# Shaping a minibinder against pyridoxamine 5'-phosphate oxidase

The target is a *Nocardioides* protein annotated as pyridoxamine 5'-phosphate oxidase, and the sequence used here may be one domain of it.

Target sequence: MSDESWFSSKLREIDRDECLNLLRTETVGRIAFTDDSGPDLVPVNYAMDGDDIVITTTGYGALARAGTNGRVAFEVDQLDHFTASGWSVVVRGRAARQSPLAPPDRRPHPWADGSRTYVLRICPELVSGRRLIPA

The site combines a largely polar helix, a loop carrying a phenylalanine, and neighbouring strands that lead to the C-terminal tail. The binder is a helical miniprotein of 94 residues.

Starting binder sequence: NKAVEMMLEKRGEFAHIAEEFGEEIGKKNPEILKKVEKIKKYLKNENFNEEALEDMEELIKLLNKAKEFNEAKEEVYKMILKLEPLMYKIVAAQ

In silico complex, binder last:
């Protein structure tokens, strides 16, 4: 038995357009941001509005604060244990509150109940992705 | 072979997507529909070989190049991304 059997799949970098297409196929991702307590990582429901990522949240949580300070990372993946394959996409960009007077065309459908009127929009500045291909 | 079993389990879903969205796909992207129908045939006939894998990879490339990303294209894209790794494992085991 070889330790290398755990990583037999090959990574292939994928371009921005493919990354954005992959983002359109999912509804859950993770947003990473930094606050006074250090880095934080939160799973969220999202939608793609054009090329931008739209997230709804409460107006007073850590995630809403991320919209006031700007830089975030956002990640989505689909990984299959059986085939040792899938893909991941990481977006780096600025997050900002979208004005309630100019709502987005596309909004996520959050799984959790509650009033989520604070709309956070991420403009992708850097987009990178990889596909894991079985070997 | 578990990869073959999983492929056979999923081929019905692919066929239903092809039938449900085929007219819409063909109207906008006849080359995509052509590839979808070819892959449906490989799966129906259980032709699990390098030609099928190559056609699946080509379908993924065509889908990534298409500028409009509507429901029909999205459903095909999600499905082929699941099938292609299974075909890869089947072919690699031969």
């Amino acid at each position: 038995m070889s330790d290398e059997s755990w990583f037999s799949s090959k990574l292939r970098e994928i371009d921005r357009d493919e990354c954005l297409n992959l983002l359109r196929t999912e509804t859950v991702g993770r947003i990473a941001f930094t606050d006074d307590s250090g880095p934080d990582l939160v799973p969220v429901n999202y939608a793609m509005d054009g090329d931008d990522i739209v997230i709804t949240t409460t107006g007073y949580g850590a995630l809403a604060r991320a919209g006031t300070n700007g830089r975030v990372a956002f990640e989505v993946d689909q990984l299959d244990h059986f085939t040792a394959s899938g893909w991941s996409v990481v977006v780096r960009g600025r997050a900002a509150r979208q004005s309630p007077l100019a709502p987005p065309d596309r909004r996520p459908h959050p799984w959790a109940d509650g009033s989520r009127t604070y709309v956070l929009r991420i403009c992708p500045e850097l987009v990178s992705g990889r596909r894991l291909i079985p070997a | 072979n578990k990869a073959v079993e999983m492929m056979l389990e999923k081929r019905g879903e692919f066929a239903h997507i092809a039938e449900e969205f085929g007219e819409e796909i063909g109207k906008k992207n006849p080359e995509i529909l052509k590839k979808v129908e070819k892959i449906k045939k490989y799966l129906k006939n259980e032709n699990f070989n390098e030609e099928a894998l190559e056609d699946m990879e080509e379908l993924i490339k065509l889908l990534n190049k298409a500028k409009e990303f509507n429901e029909a294209k999205e459903e095909v894209y999600k499905m082929i991304l699941k099938l292609e790794p299974l075909m890869y494992k089947i072919v690699a085991a031969q």

At the target helix, binder Asn64 hydrogen-bonds to target Glu18 and Asn21, while binder Phe69, Tyr77 and Lys78 together cover target Asn21, Leu22 and Thr25. Binder Lys2, Ala3, Met6, Leu86 and Lys89 surround target Phe82. Binder Pro85 and Tyr88 meet the region around target Pro134, and binder Glu84 forms a salt bridge with target Arg131.

All structures and binding outcomes here are computational estimates, and none has been measured. Each trial places several binder mutations on the running best, initially the starting design.

## Trial 1

Following Ala18Leu, Glu19Lys and Phe69Leu, the complex shows greatly impaired predicted binding. Binder positions 18 and 19, in helix 1, have no steady target contact beforehand, whereas the loop residue Phe69 rests on target Asn21.

The variant cannot be placed reliably on the target, so its new contacts are unknown. Leucine may cover the asparagine less well than a flat ring does, or the helix 1 mutations may disturb the fold. None is kept.

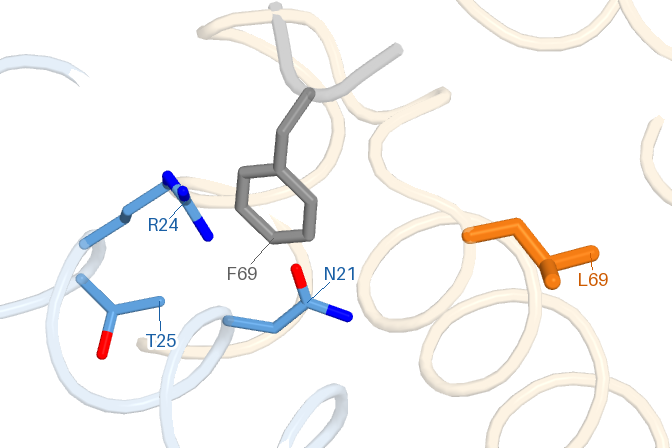
Phe69Leu is overlaid on the earlier pose, with the old side chain gray, the new one orange, and target Asn21, Arg24 and Thr25 blue. Throughout, dashed lines are the polar contacts of just the one model drawn; a bond that most other predictions lack is treated as absent in the text.

## Trial 2

Against the target, the Asn64Glu and Leu86Val variant is predicted to perform worse than the running best. Binder Asn64, in helix 3, hydrogen-bonds to target Glu18 and Asn21, and binder Leu86, in helix 4, touches target Phe82.

No dependable pose emerges. Glutamate plausibly repels target Glu18 while removing a hydrogen-bond donor, and valine is shorter and less favorable in a helix than leucine. The starting design stays.

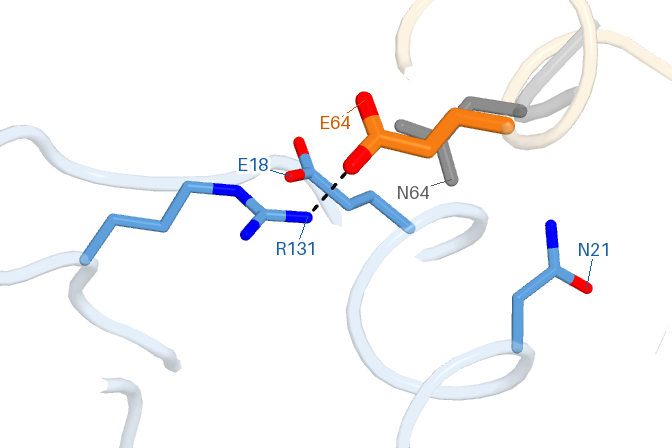
Asn64Glu is shown with target Glu18, Asn21 and Arg131.

## Trial 3

Together, Ala3Glu, Glu74Asp and Tyr77Arg weaken predicted binding. Beforehand, binder Tyr77 in helix 4 lies across target Asn21, Leu22 and Thr25, binder Ala3 meets target Phe82, and binder Glu74 only grazes target Arg24.

The new arrangement is uncertain, but two mutations put charges where uncharged groups had met hydrophobic residues, and stripping water from a charge is costly. The set is dropped.

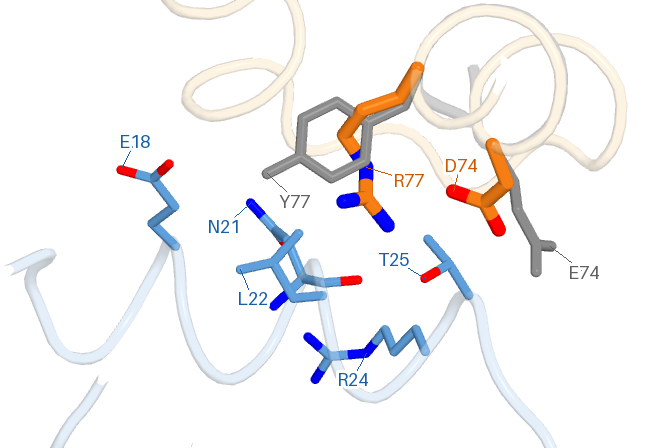
Tyr77Arg and Glu74Asp are overlaid on the earlier pose near target Asn21, Leu22, Arg24 and Thr25.

## Trial 4

What Ile60Leu, Asn64Lys and Glu84Leu do to predicted binding is reduce it. In the running best, target Arg131 pairs with binder Glu84 and lightly touches binder Ile60.

Although the variant's pose is unresolved, leucine cannot form that salt bridge. Lysine at binder position 64 might seem suited to target Glu18, yet both charges have now appeared there in poorer variants, so a short neutral amide may fit better. Nothing carries forward.

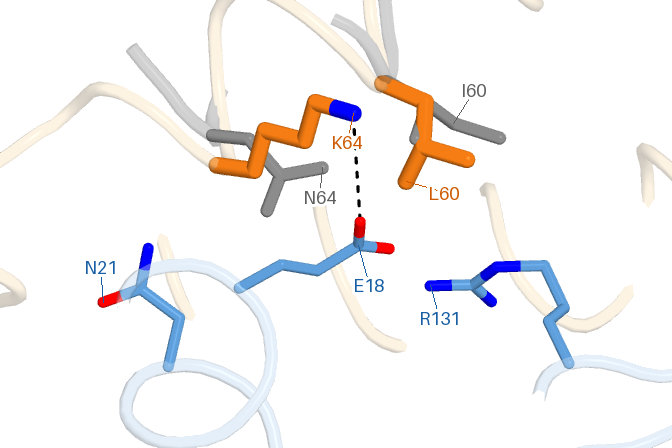
Asn64Lys and Ile60Leu are shown with target Glu18, Asn21 and Arg131.

## Trial 5

Following Phe69Arg, Tyr77Phe and Lys89Ile, modelled binding is severely impaired. The original binder rings at 69 and 77 both contact target Asn21, while binder Lys89 lies against target Phe82 and Thr83.

Arginine replaces one ring with a charge, phenylalanine removes the other's hydroxyl, and isoleucine adds branching close to the helix 4 backbone. Without a trustworthy pose these possible costs cannot be separated, and all three mutations are discarded.

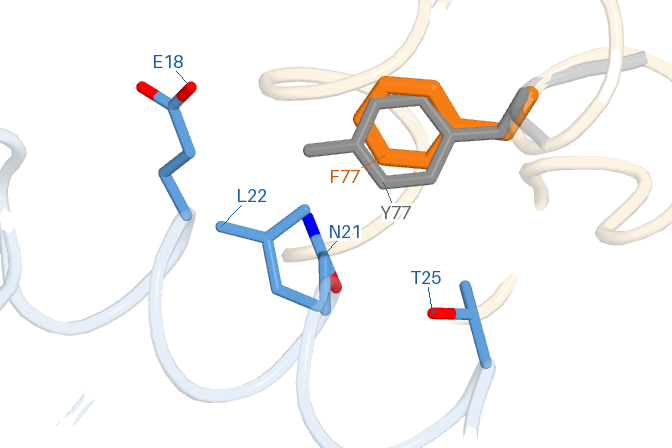
Tyr77Phe is overlaid on the earlier pose beside target Glu18, Asn21, Leu22 and Thr25.

## Trial 6

The Lys2Ile, Ile60Glu and Lys89Phe variant is predicted to perform far worse than the running best. Both binder lysines originally lean on target Phe82, a reminder that lysine's long hydrocarbon stem can serve as a packing surface.

Hydrophobic replacements there look reasonable, as does a glutamate near target Arg131. However, the variant has no reliable placement, and the old contacts do not explain the loss. The starting design remains.

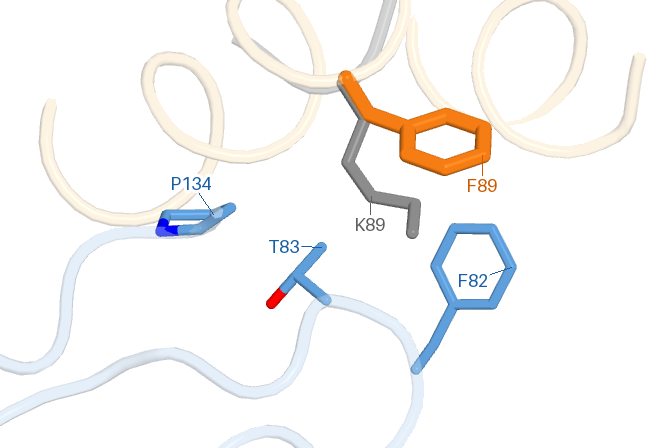
Lys89Phe is overlaid on the earlier pose near target Phe82, Thr83 and Pro134.

## Trial 7

Leu63Ile with Lys89Leu improves predicted binding. Binder position 63, in helix 3, only brushes target Asn21 before and after. Binder position 89 shifts from target Phe82 and Thr83 to target Thr83 and Pro134.

Leucine plausibly suits the threonine methyl and proline ring, offering nonpolar contact without a charge, though its effect is not isolated. The gain comes even as binder Ala3 leaves target Phe82 and binder Asn64 loses its hydrogen bond to target Glu18. Both mutations enter the running best.

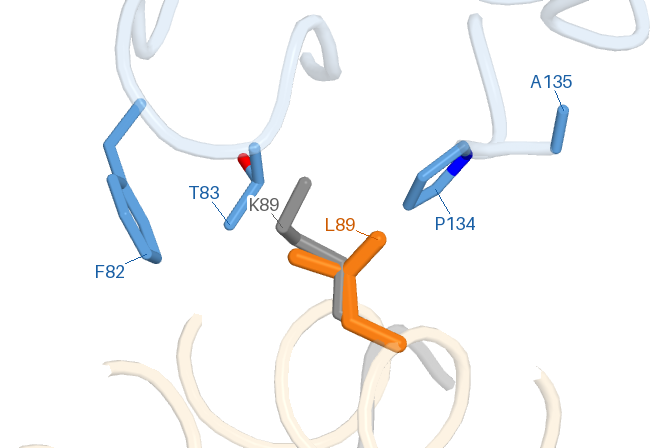
Lys89Leu is shown with target Phe82, Thr83, Pro134 and Ala135.

## Trial 8

The predicted effect of Phe69Pro, Tyr77Met and Pro85Arg is to reduce binding. In the running best, binder Phe69 now spans target Asn21, Arg24 and Thr25, sharing that helix with binder Tyr77. Binder Pro85 nestles against target Thr83, Ser85 and Pro134.

The new contacts are uncertain. Removing both aromatic rings probably thins the packing, and arginine may be too large for the proline's place. The running best is unchanged.

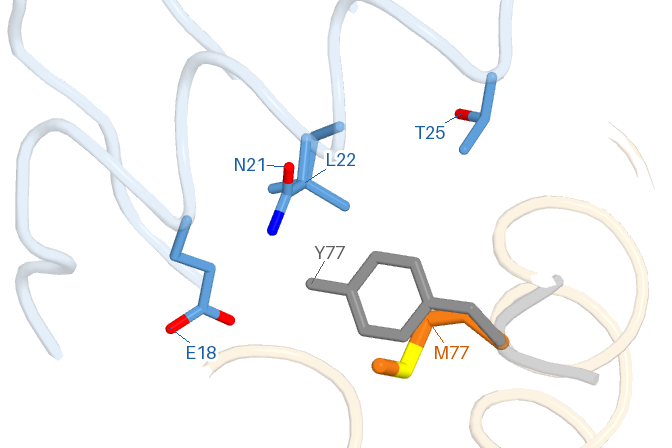
Tyr77Met is overlaid on the earlier pose beside target Glu18, Asn21, Leu22 and Thr25.

## Trial 9

Following Met6Val, Phe69Trp and Glu74Lys, the complex shows improved predicted binding. Binder Val6 retains the contact with target Phe82, and binder Lys74 touches target Thr25 as the glutamate did. Binder Trp69 keeps target Asn21 and Arg24 but gives up Thr25.

These contacts do not explain the gain. The larger ring acquires no new partner, and the charge reversal creates no salt bridge to the target. All three mutations carry forward.

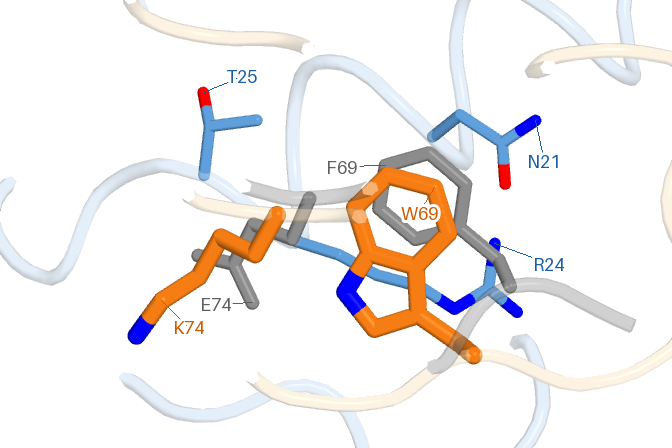
Phe69Trp and Glu74Lys are shown with target Asn21, Arg24 and Thr25.

## Trial 10

Against the target, the Pro85Tyr, Leu86Tyr and Tyr88Met variant is computed to perform far worse than the running best. This stretch of binder helix 4 links two parts of the site: Pro85 and Leu86 engage the loop around target Thr83, and binder Tyr88 covers target Ile133 and Pro134.

No convincing pose results. Two bulky tyrosines may crowd the target loop, while methionine lacks a flat face for the target proline. The set is rejected.

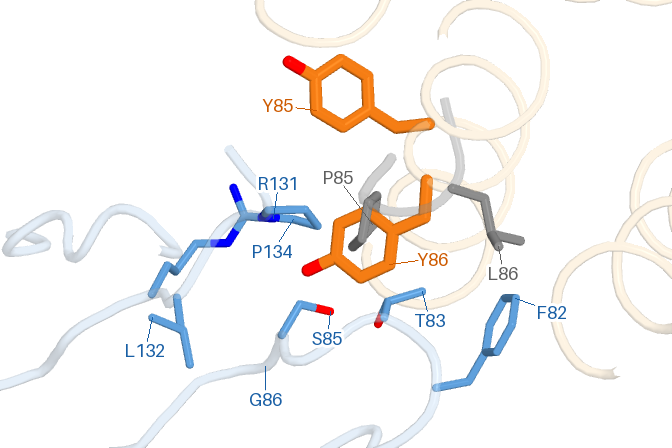
Pro85Tyr and Leu86Tyr are overlaid on the earlier pose near target Phe82, Thr83, Ser85 and Pro134.

## Trial 11

Leu81Gln, Glu84Leu and Tyr88Phe sharply weaken predicted binding. Binder position 81, previously in marginal contact, now rests on target Leu22 and hydrogen-bonds to target Arg131. Binder Phe88 still covers target Ile133 and Pro134, and binder Tyr77 gains a hydrogen bond to target Glu18.

Binder Leu84, however, loses the salt bridge to target Arg131 and makes no steady contact. A likely reading, consistent with trial 4, is that the charge pair matters and the added hydrogen bonds cannot replace it. None of the mutations is retained.

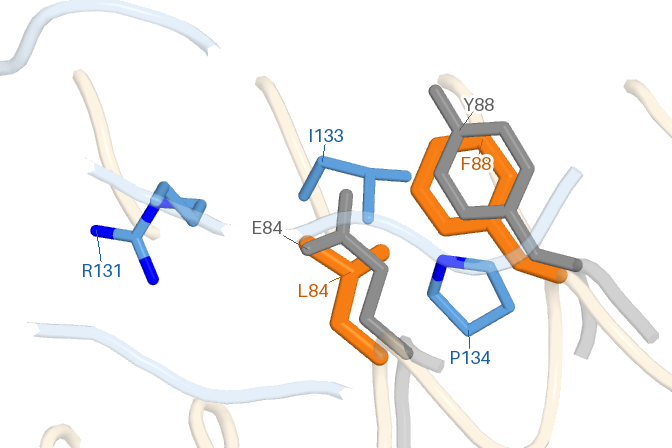
Tyr88Phe and Glu84Leu are shown with target Arg131, Ile133 and Pro134.

## Trial 12

What Lys2Val and Tyr77Val do to expected binding is reduce it greatly. Beforehand, binder Lys2 reaches target Phe82, and binder Tyr77 spans target Asn21, Leu22 and Thr25.

The variant's placement is unclear, but valine is probably too short to reproduce either contact, particularly the tyrosine's broad coverage. The running best stands.

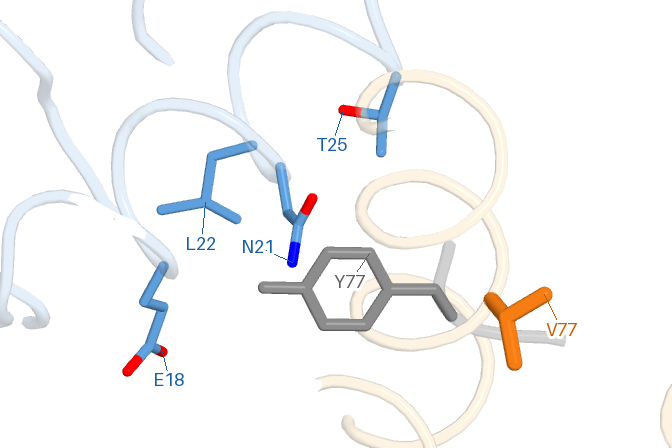
Tyr77Val is overlaid on the earlier pose beside target Glu18, Asn21, Leu22 and Thr25.

## Trial 13

Following Ile17Ala, Leu43Val and Trp69Phe, modelled binding improves. Binder positions 17 and 43, in helices 1 and 2, make no steady target contact in either form. The restored binder Phe69 meets target Asn21 and Arg24, just as tryptophan did.

The contacts leave this gain unexplained, although smaller side chains might adjust how the binder's helices settle together. Tryptophan is evidently dispensable in this background. This variant becomes the running best.

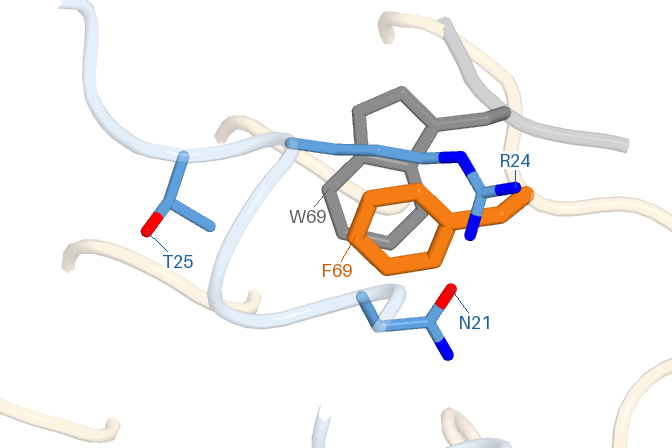
Trp69Phe is shown with target Asn21, Arg24 and Thr25.

## Trial 14

The Ile63Asn, Tyr77Asn and Ala92Ile variant is predicted to perform much worse than the running best. Binder Ile63 and Ala92 only skim target Asn21 and Ala135, respectively, whereas binder Tyr77 lies broadly on the target helix.

With no reliable pose, the missing ring is a natural suspect, although a polar asparagine at 63 could also destabilize the binder. The set is dropped.

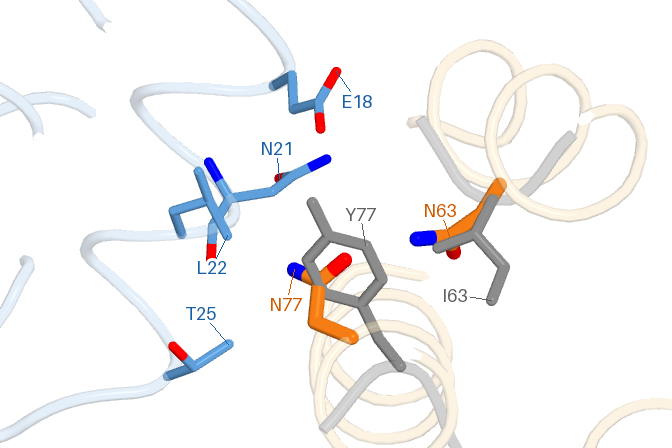
Tyr77Asn and Ile63Asn are overlaid on the earlier pose near target Glu18, Asn21, Leu22 and Thr25.

## Trial 15

Tyr77Met, Tyr88Val and Leu89Ile greatly weaken predicted binding. In the running best, binder Tyr88 now hydrogen-bonds to target Arg12 besides covering target Ile133 and Pro134, and binder Leu89 meets target Thr83 and Pro134.

The new pose is undetermined, but a valine side chain cannot supply that hydrogen bond. Losing both tyrosines probably loosens packing at the target's helix and tail together. Nothing is kept.

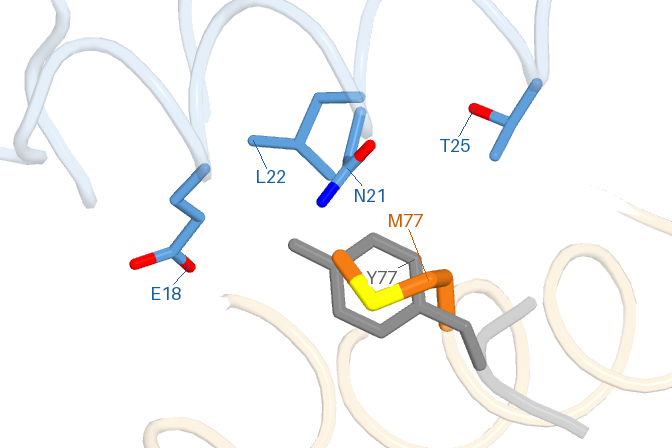
Tyr77Met is shown with target Glu18, Asn21, Leu22 and Thr25.

## Trial 16

The effect of Ile60Leu, Phe69Trp and Ile90Leu is to reduce computed binding. Binder position 60 still grazes target Arg131 but no longer Glu18, and binder position 90 remains without steady contact. Binder Trp69 keeps target Asn21 and Arg24, while binder Leu81 gains contact with target Leu22.

These small shifts do not explain the decline. Tryptophan at 69 has now accompanied both a gain and a loss, so its own effect stays unresolved. The running best holds.

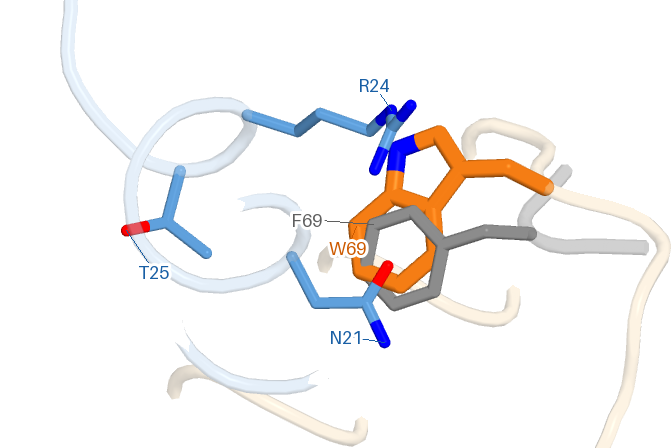
Phe69Trp is shown with target Asn21, Arg24 and Thr25.

## Trial 17

Following Ile63Met and Leu86Met, the complex shows strongly impaired predicted binding. Binder Met63 still brushes target Asn21, binder Met86 still contacts target Phe82 and Thr83, and binder Asn64 regains its hydrogen bond to target Glu18.

The contacts alone give no reason for the loss. Flexible methionines may fit less snugly than branched side chains, or cost more to immobilize. Neither is adopted.

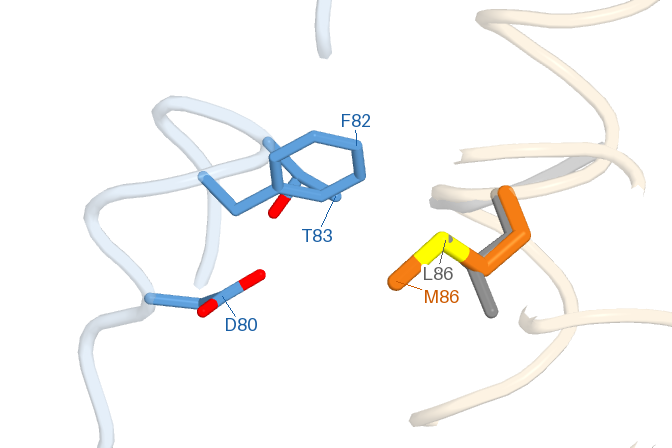
Leu86Met is shown with target Asp80, Phe82 and Thr83.

## The overall best design

The trial 13 design ranks highest, with predicted binding far better than the start. It carries Met6Val, Ile17Ala, Leu43Val, Leu63Ile, Glu74Lys and Lys89Leu. Its interface is modelled with confidence and includes a salt bridge from binder Glu57 to target Arg12.

Final binder sequence: NKAVEVMLEKRGEFAHAAEEFGEEIGKKNPEILKKVEKIKKYVKNENFNEEALEDMEELIKLINKAKEFNEAKKEVYKMILKLEPLMYLIVAAQ

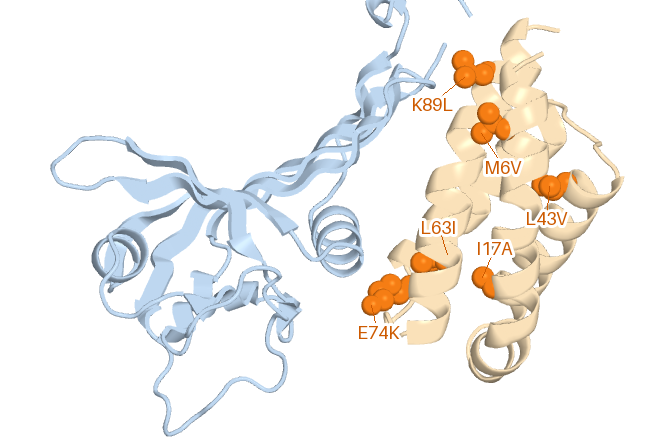
The final complex shows the target in pale blue, the binder in pale orange, and side chains that differ from the start as orange spheres.

## What this target wants from a binder

The predictions favor an interface carried mainly by binder helix 4, though every mutation came with others and single-position preferences remain inferences. Against the target helix, they favor binder Tyr77, an aromatic ring at 69 and a neutral Asn64, with binder Lys74 and Lys78 resting on target Thr25.

Against the target loop and tail, they favor a compact binder Pro85, leucines at 86 and 89, and Tyr88, while binder Lys2 and Val6 help cover target Phe82. Acidic partners suit two target arginines: binder Glu84 for Arg131, and binder Glu57, never varied here, for Arg12.

The predictions argue against replacing binder Tyr77 or Tyr88, charging position 64, removing the acid at 84, or placing bulky residues at 85 and 86. They also discourage treating hydrophobic side chains as interchangeable, since variants with valine or methionine at 86, or isoleucine or phenylalanine at 89, all rank below their running best.